Designing a minibinder against a bacterial acylphosphatase

The binder covers a patch of acylphosphatase, from a Gammaproteobacteria bacterium, where a glycine-containing loop runs into a helix bearing aromatic side chains and arginines. Beside it, a second loop presents proline, serine and tyrosine.

Target sequence: MYCVKGFVSGRVQGVGFRYFVGRHADTHQLHGYARNLADGRVEFLLQGDKVSVQRVLEQIHRGPSYAKVNDVEVEEIEASEIESRFLTF

Starting binder, 68 residues: GEEREEIKDFIYDVGEEVGISEEELKKIEKEKGVDLLKVALKIIKKYPKDVFDSIKKVAKKILEKLLN

Folding the sequences together gives this model.
Amino acid sequence: MYCVKGFVSGRVQGVGFRYFVGRHADTHQLHGYARNLADGRVEFLLQGDKVSVQRVLEQIHRGPSYAKVNDVEVEEIEASEIESRFLTF
Amino acid sequence: GEEREEIKDFIYDVGEEVGISEEELKKIEKEKGVDLLKVALKIIKKYPKDVFDSIKKVAKKILEKLLN
Repeated sequence: MYCVKGFVSGRVQGVGFRYFVGRHADTHQLHGYARNLADGRVEFLLQGDKVSVQRVLEQIHRGPSYAKVNDVEVEEIEASEIESRFLTF
Repeated sequence: GEEREEIKDFIYDVGEEVGISEEELKKIEKEKGVDLLKVALKIIKKYPKDVFDSIKKVAKKILEKLLN
């Protein structure tokens, strides 16, 4: 079980970014969340198979068509109990 | 394709900004007979990509109108 937490900077809110992350995470059967922060960044957490997490991280670095990704900070953290679907808030 | 999915992602994100959940958007599409993907595509084709803020503003106004 591999888990990362990260922050995306740029034009990443209101451009479909959180739903983009959620859709790719679901495709790779990952747990976690994506949420908008008050400072304009998107915070994400991805937990699951390491190769799958890495593939979704590649998509996060690209971002959806209307996003402008300036920076992605990523930190491996301890895995936790996550029971349900990917959350967007 | 992926482009259509990203347009749906955009619509859901804009909906949330104006207080409309993904589930509510799907319900509005069904009840009002509106295909939000087609509306978004029509708007995108009409405006150059360098005016994205204008596209988002128009999308917000349309979604707010559909709520009422």

The binder's first helix supplies most of the starting interface. Its Glu6 reaches the target's Pro64 and Ser65, its Asp9 lies against the target's Gly16, Tyr19 and Phe20, and its Asp13 hydrogen-bonds to the target backbone from Gly14 to Gly16. Phe52, on the binder's fourth helix, meets the target's Val15 and Tyr66.

All structures and binding effects described here are computed, not measured. Each round is compared with the parent, meaning the best design up to that point.

1. What does E6D+F10L, in the first helix, do to binding? It is expected to help, and the variant becomes the parent. The shorter Asp6 keeps the hydrogen bonds to target Ser65 and the contact with Pro64, leaves Phe20, and switches its salt bridge from Arg62 to Arg23. Leu10 touches target Val15 as phenylalanine did, and binder Glu3 gains a hydrogen bond to target Tyr66. Smaller side chains may seat the helix more comfortably, though neither mutation can be credited alone.

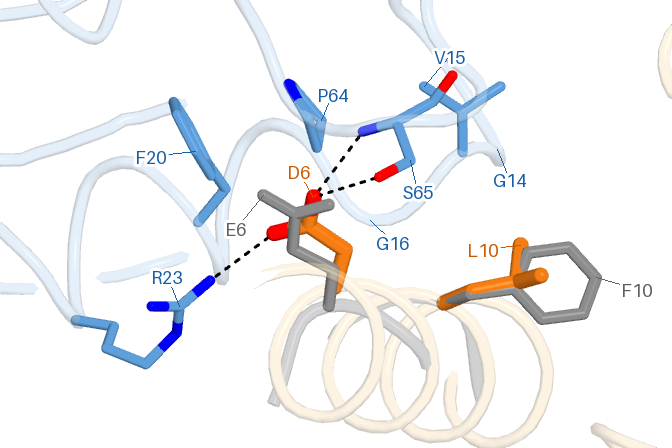
E6D+F10L near target Val15, Arg23, Pro64 and Ser65, with old side chains in gray, new ones in orange and target residues in blue. Dashes in these pictures mark polar contacts in a single prediction; the description keeps to bonds found in a majority of the models.

2. How does E16D+F52L fare? This pair is also expected to help, and both mutations carry forward. Asp16 preserves the salt bridge to target Arg18. On the fourth helix, Phe52 touches target Arg11, Gly14, Val15 and Tyr66 in the parent, whereas Leu52 keeps only Val15, and binder Val51 now meets Tyr66. The gain may reflect a better fit among compact aliphatic groups, even though leucine reaches less of the target.

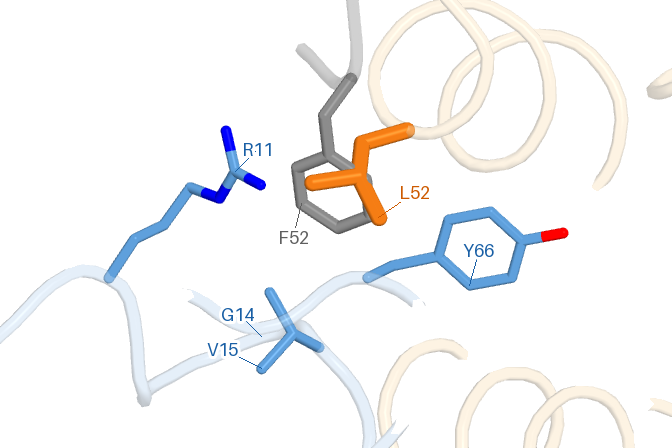
F52L beside target Arg11, Gly14, Val15 and Tyr66.

3. What happens when I7V+D9V puts two valines in the first helix? The change is expected to hurt badly, so the parent stays. There, Ile7 only grazes target Tyr66, while Asp9 rests against Gly16, Tyr19 and Phe20 and pairs with Arg23. The variant cannot be placed reliably, leaving its contacts unknown. Valine cannot form a salt bridge and is a modest helix former, but the result does not condemn either mutation individually.

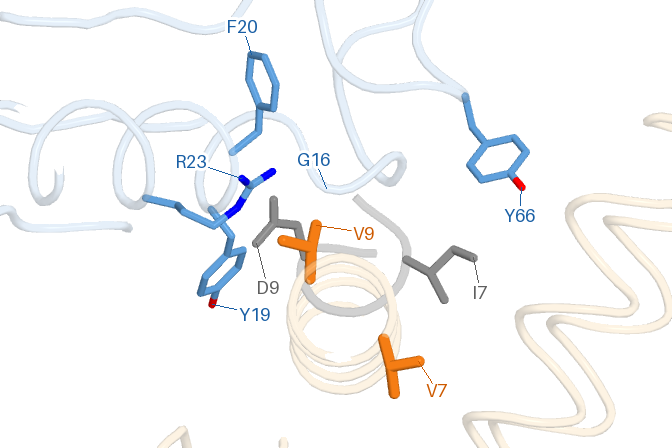
I7V+D9V laid onto the parent's pose, with target Gly16, Tyr19, Phe20, Arg23 and Tyr66.

4. And D9V+V58I? It is expected to hurt severely and is dropped. The binder again gives up the charge that pairs with target Arg23, and no dependable binding arrangement emerges. Val58, in the fourth helix, has no lasting contact with the target, so any effect of the larger isoleucine probably passes through the binder's own packing.

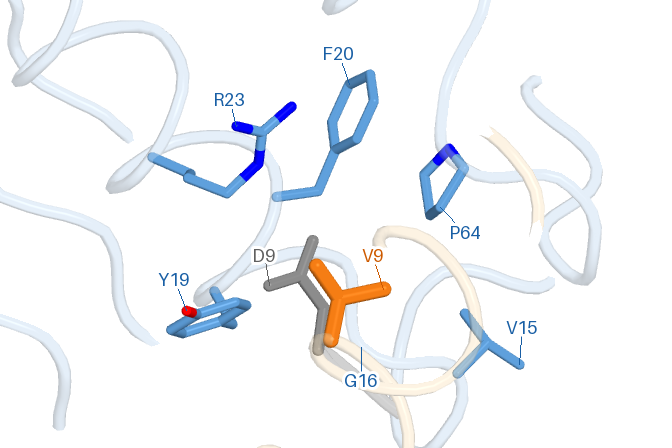
D9V among target Gly16, Tyr19, Phe20 and Arg23.

5. What comes of E5Y+D9S? Together these are expected to hurt a great deal, and neither is kept. In the parent, Glu5 leans on target Arg23 and Asp9 forms a salt bridge with it. Tyrosine and serine remove both negative charges from beside that arginine, which may be why the variant finds no well-defined position.

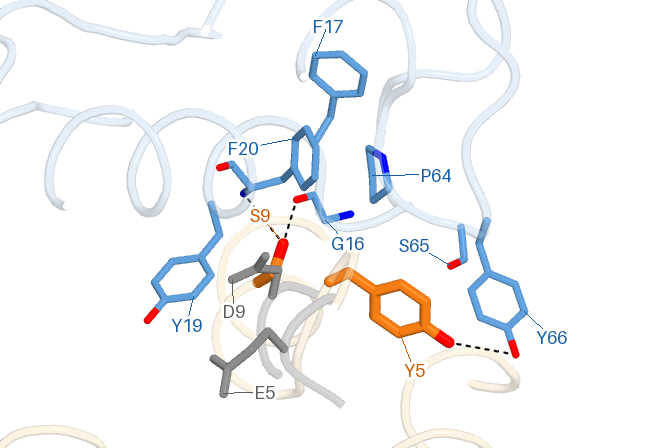
E5Y+D9S with target Gly16, Tyr19, Phe20 and Pro64.

6. How does E3I+E5Y compare with the parent? It is expected to hurt markedly, so the parent stands. Isoleucine's side chain cannot reproduce the hydrogen bond from binder Glu3 to target Tyr66, and tyrosine again replaces the acid next to target Arg23. The modelled complex is too uncertain to show new contacts, but the start of this helix may benefit from being acidic.

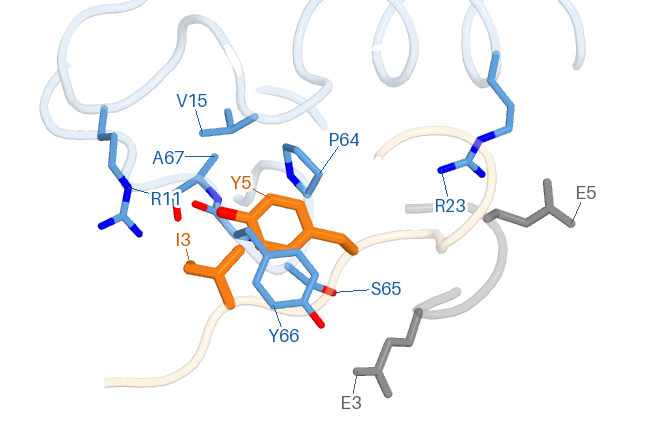
E3I+E5Y overlaid on the parent's pose, near target Arg23, Ser65 and Tyr66.

7. What is the effect of D9E+D16K? The pair is expected to hurt strongly and is set aside. Glu9 keeps the charge of Asp9 but needs more room against target Gly16, Tyr19 and Phe20. Lys16 puts a positive charge where Asp16 pairs with target Arg18. Repulsion or crowding could be responsible, and there is no trustworthy structure to distinguish them.

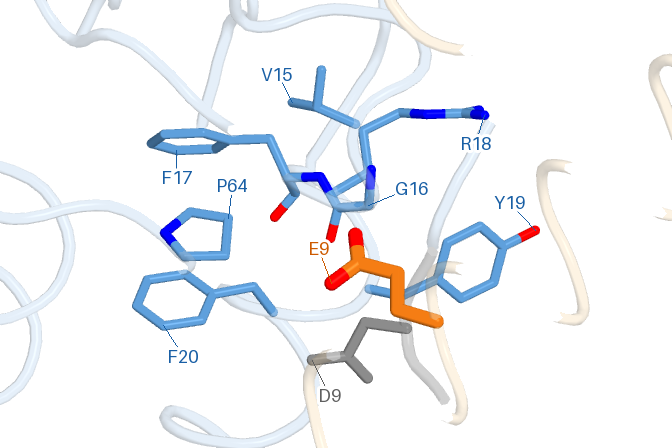
D9E laid onto the parent's pose, beside target Gly16, Arg18, Tyr19 and Phe20.

8. Where does I7L+L10Q lead? It is expected to hurt considerably, and the parent is retained. Ile7 only brushes target Tyr66, but Leu10 makes a nonpolar contact with target Val15. The variant's placement is unresolved. A plausible cost is that glutamine brings a polar amide to a valine side chain that cannot hydrogen-bond with it.

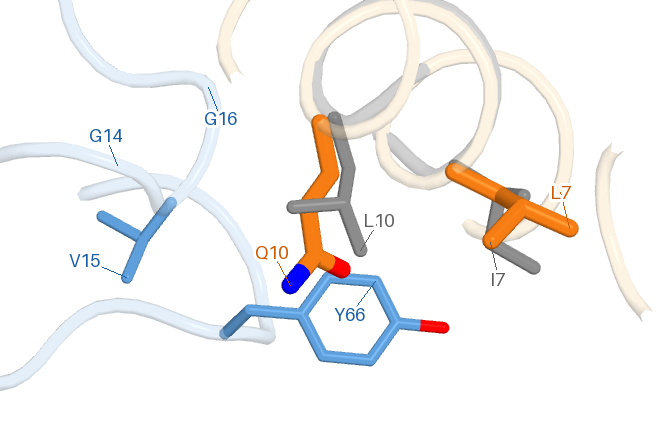
I7L+L10Q with target Gly14, Val15, Gly16 and Tyr66.

9. What if D6S+D13N exchanges two aspartates for neutral polar residues? This is expected to hurt greatly and goes no further. In the parent, Asp6 engages target Ser65 and Arg23, while Asp13 holds the target backbone from Gly14 to Gly16 and pairs with Arg18. A carboxylate suits backbone NH groups next to an arginine, and asparagine can imitate it only in part. The lost charges may explain why no clear complex is predicted.

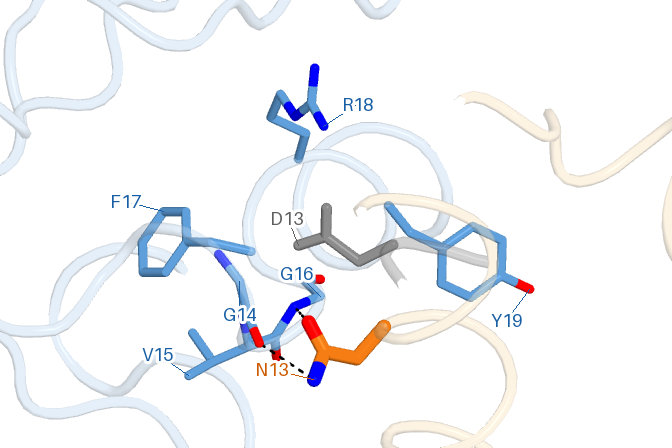
D13N beside the target stretch from Gly14 to Tyr19.

10. How about D9V+A59V? This combination is expected to help and becomes the new parent. Val9 keeps the contacts with target Gly16, Tyr19 and Phe20, offering the rings a nonpolar neighbor. Target Arg23 loses its salt bridges to binder positions 6 and 9 and pairs with Glu5 instead. Neither alanine nor valine at position 59, in the fourth helix, steadily touches the target. Since D9V fares poorly with other partners in rounds 3 and 4, its value seems to depend on the rest of the binder, in a way the contacts do not explain.

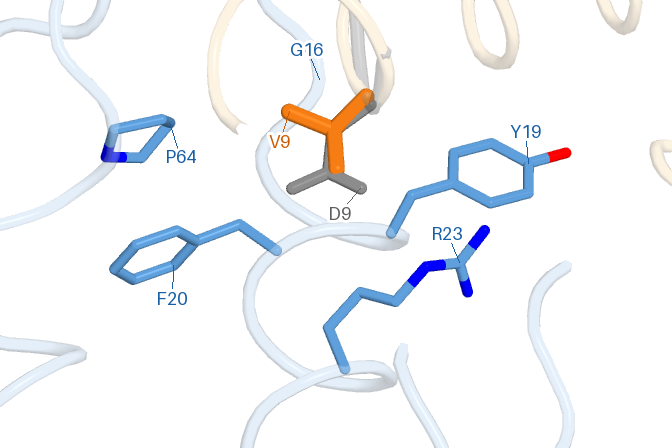
D9V with target Gly16, Tyr19, Phe20, Arg23 and Pro64.

11. What does D50E+K65I do, in a binder loop and the fourth helix? It is expected to hurt substantially and is not adopted. Neither position has a persistent target contact before or after. Binder Asp13 loses its hydrogen bond to the backbone of target Gly14, but that small, distant change does not readily account for so large a setback.

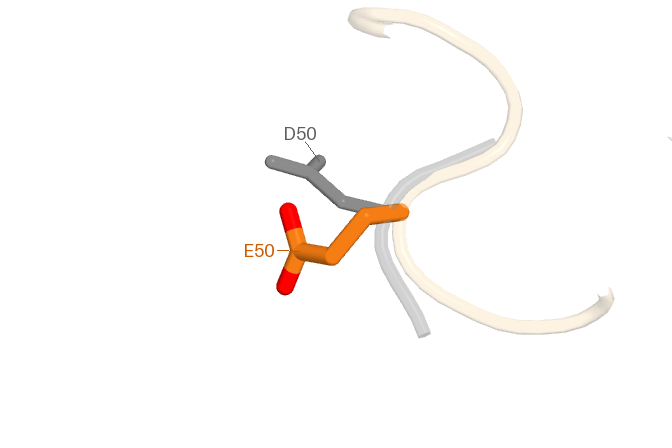
D50E, with no target residue near enough to be drawn.

12. How does the design respond to I11L+P48S? The mutations are expected to hurt heavily, leaving the parent in place. Ile11 in the first helix and Pro48 in a loop make no sustained contact with the target, yet the variant has no reliable docking position. The contacts offer no explanation, though altered internal packing or a looser loop is possible.

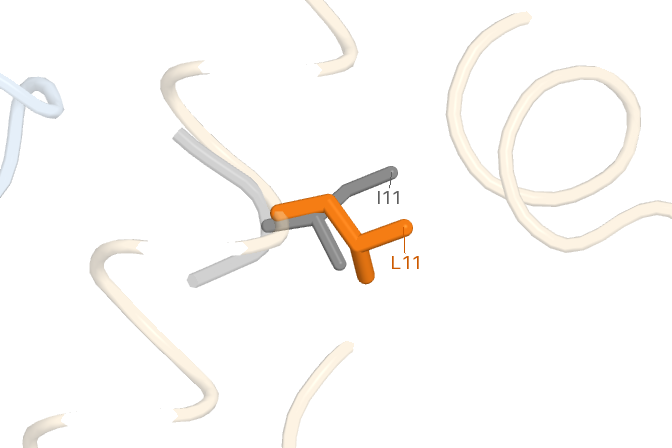
I11L, with no target residue within drawing range.

13. What follows from D6M+Y12F? These are expected to hurt sharply, and both are discarded. Methionine cannot reproduce the hydrogen bonds from Asp6 to the side chain and backbone of target Ser65. Phenylalanine retains the ring that Tyr12 sets against target Tyr19, losing only the hydroxyl. Position 6 is thus the likelier cause, although the variant's contacts cannot be established.

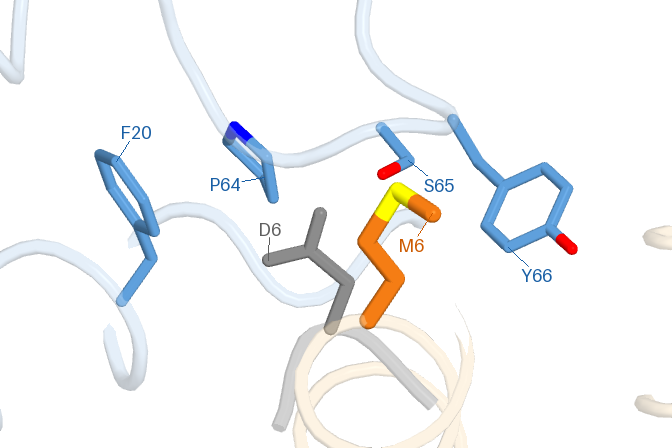
D6M placed on the parent's pose, near target Phe20, Pro64, Ser65 and Tyr66.

14. What about the larger side chains of I7F+Y12W? They are expected to hurt badly, so the parent continues. Phenylalanine replaces an isoleucine that skims target Tyr66, and tryptophan enlarges the ring lying against target Tyr19. No convincing arrangement is found, perhaps because the extra bulk keeps the helix from settling between these tyrosines.

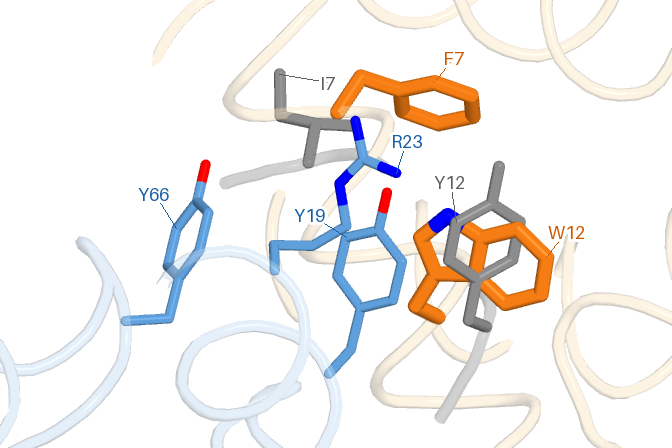
I7F+Y12W with target Tyr19, Arg23 and Tyr66.

15. How does E2D+D6T turn out? It is expected to hurt by a wide margin and is left behind. Glu2 has no stable target contact in this parent, whereas Asp6 touches target Pro64 and hydrogen-bonds to Ser65. Threonine has a hydroxyl, but it is branched and uncharged and may not meet Ser65 in the same way. The prediction is too unsettled to check this.

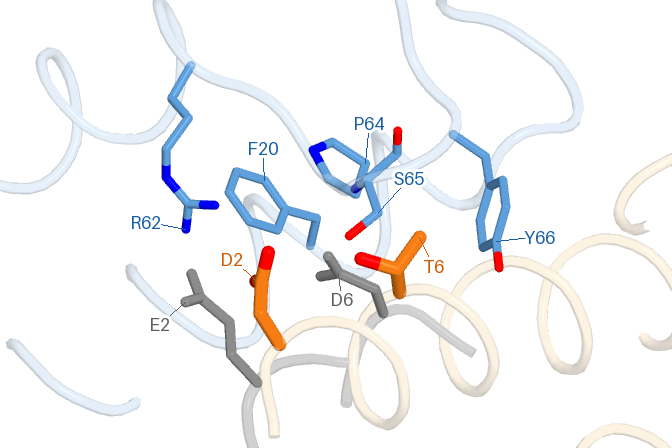
E2D+D6T laid onto the parent's pose, with target Arg62, Pro64 and Ser65.

16. And E2R+D6N, at the same positions? Again the change is expected to hurt severely, and the parent holds. Asparagine has nearly the shape of Asp6 but lacks its charge for the bonds to target Ser65, and Arg2 adds a positive charge near target Arg62. Either could explain the uncertain placement. Every neutral replacement tried at position 6 fares poorly, though always with a second mutation.

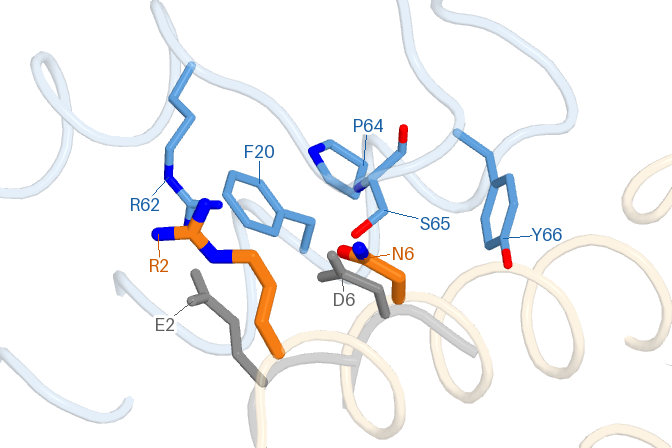
E2R+D6N overlaid on the parent's pose, with target Arg62, Pro64 and Ser65.

17. What does I7V+E22L bring? It is expected to help, and the variant takes over as parent. Val7 rests against target Tyr66, which isoleucine only grazed, and binder Leu10 now joins it. In the second helix, Leu22 gives up the faint contacts of Glu22 with target Tyr19 and Arg23. Binder Glu5 nestles against Arg23, while Asp13 loses its bond to target Gly14. Closer nonpolar packing around Tyr66 may supply the gain, but I7V also appears in round 3, so context seems to matter.

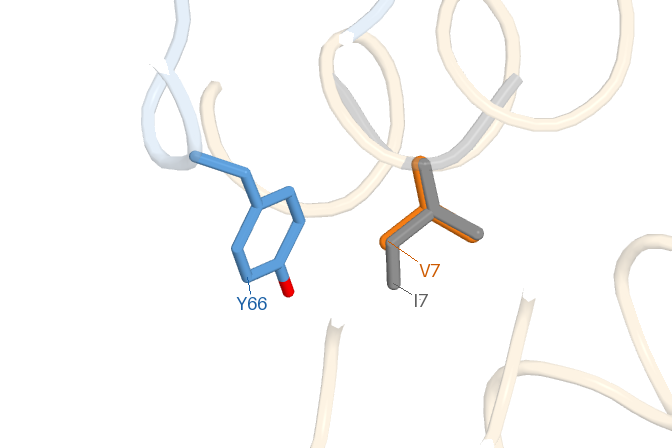
I7V beside target Tyr66.

18. What results from E2M+E3K, at the start of the first helix? The pair is expected to hurt greatly and is not kept. In this parent, Glu2 forms a salt bridge with target Arg62 and Glu3 hydrogen-bonds to target Tyr66. Removing both acids and adding a lysine probably suits this arginine-bearing surface poorly, though the variant cannot be positioned with any certainty.

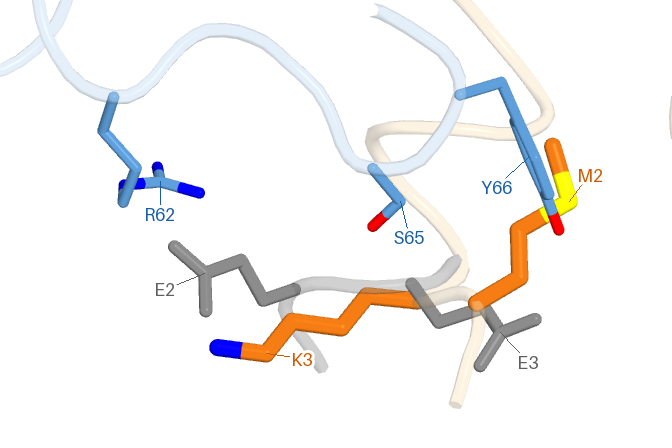
E2M+E3K placed on the parent's pose, near target Arg62, Ser65 and Tyr66.

The best design overall comes from round 17. It carries E6D+I7V+D9V+F10L+E16D+E22L+F52L+A59V, has a confidently modelled interface, and is predicted to bind far better than the starting design.

Final sequence: GEEREDVKVLIYDVGDEVGISLEELKKIEKEKGVDLLKVALKIIKKYPKDVLDSIKKVVKKILEKLLN

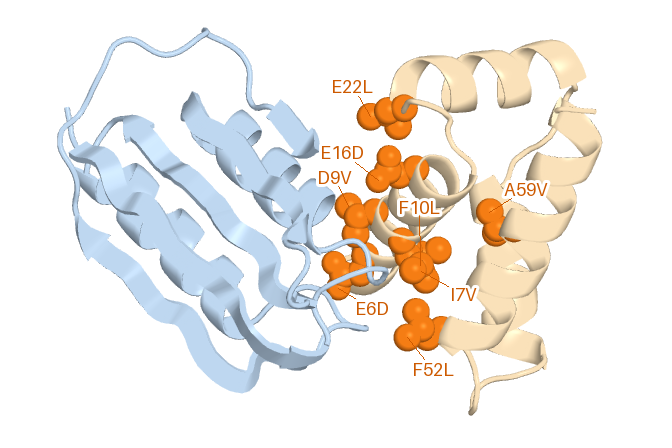
The whole final complex, with the target in pale blue, the binder in pale orange and side chains that differ from the start as orange spheres.

For this target, the predictions favor a helix with acidic anchors around a compact nonpolar center. Binder position 6 suits an aspartate that hydrogen-bonds to target Ser65, and position 13 an aspartate that meets the target's Arg18 and the backbone of Val15 and Gly16. Acids at binder positions 2, 5 and 16 pair with target Arg62, Arg23 and Arg18 respectively, while binder Glu3 hydrogen-bonds to target Tyr66.

Among these anchors, modest aliphatic side chains are favored. The binder's Val7, Leu10, Val51 and Leu52 together cover target Val15 and Tyr66, with binder Lys56 bonding to the target's Gly14 backbone nearby. Binder Val9 lies against target Gly16, Tyr19 and Phe20, and Tyr12 adds a ring against Tyr19. The valines at positions 7 and 9 are favored only in some combinations, so they are best kept with their partners, Leu22 and Val59.

Because the mutations all come in pairs, the warnings are inferences too. The predictions argue against neutralizing binder positions 6 or 13, placing positive charge at 2, 3 or 16, putting tyrosine at 5 or a polar group at 10, and adding aromatic bulk at 7 and 12. They also favor caution away from the interface, where changes at binder positions 11 and 48, or 50 and 65, are expected to hurt badly.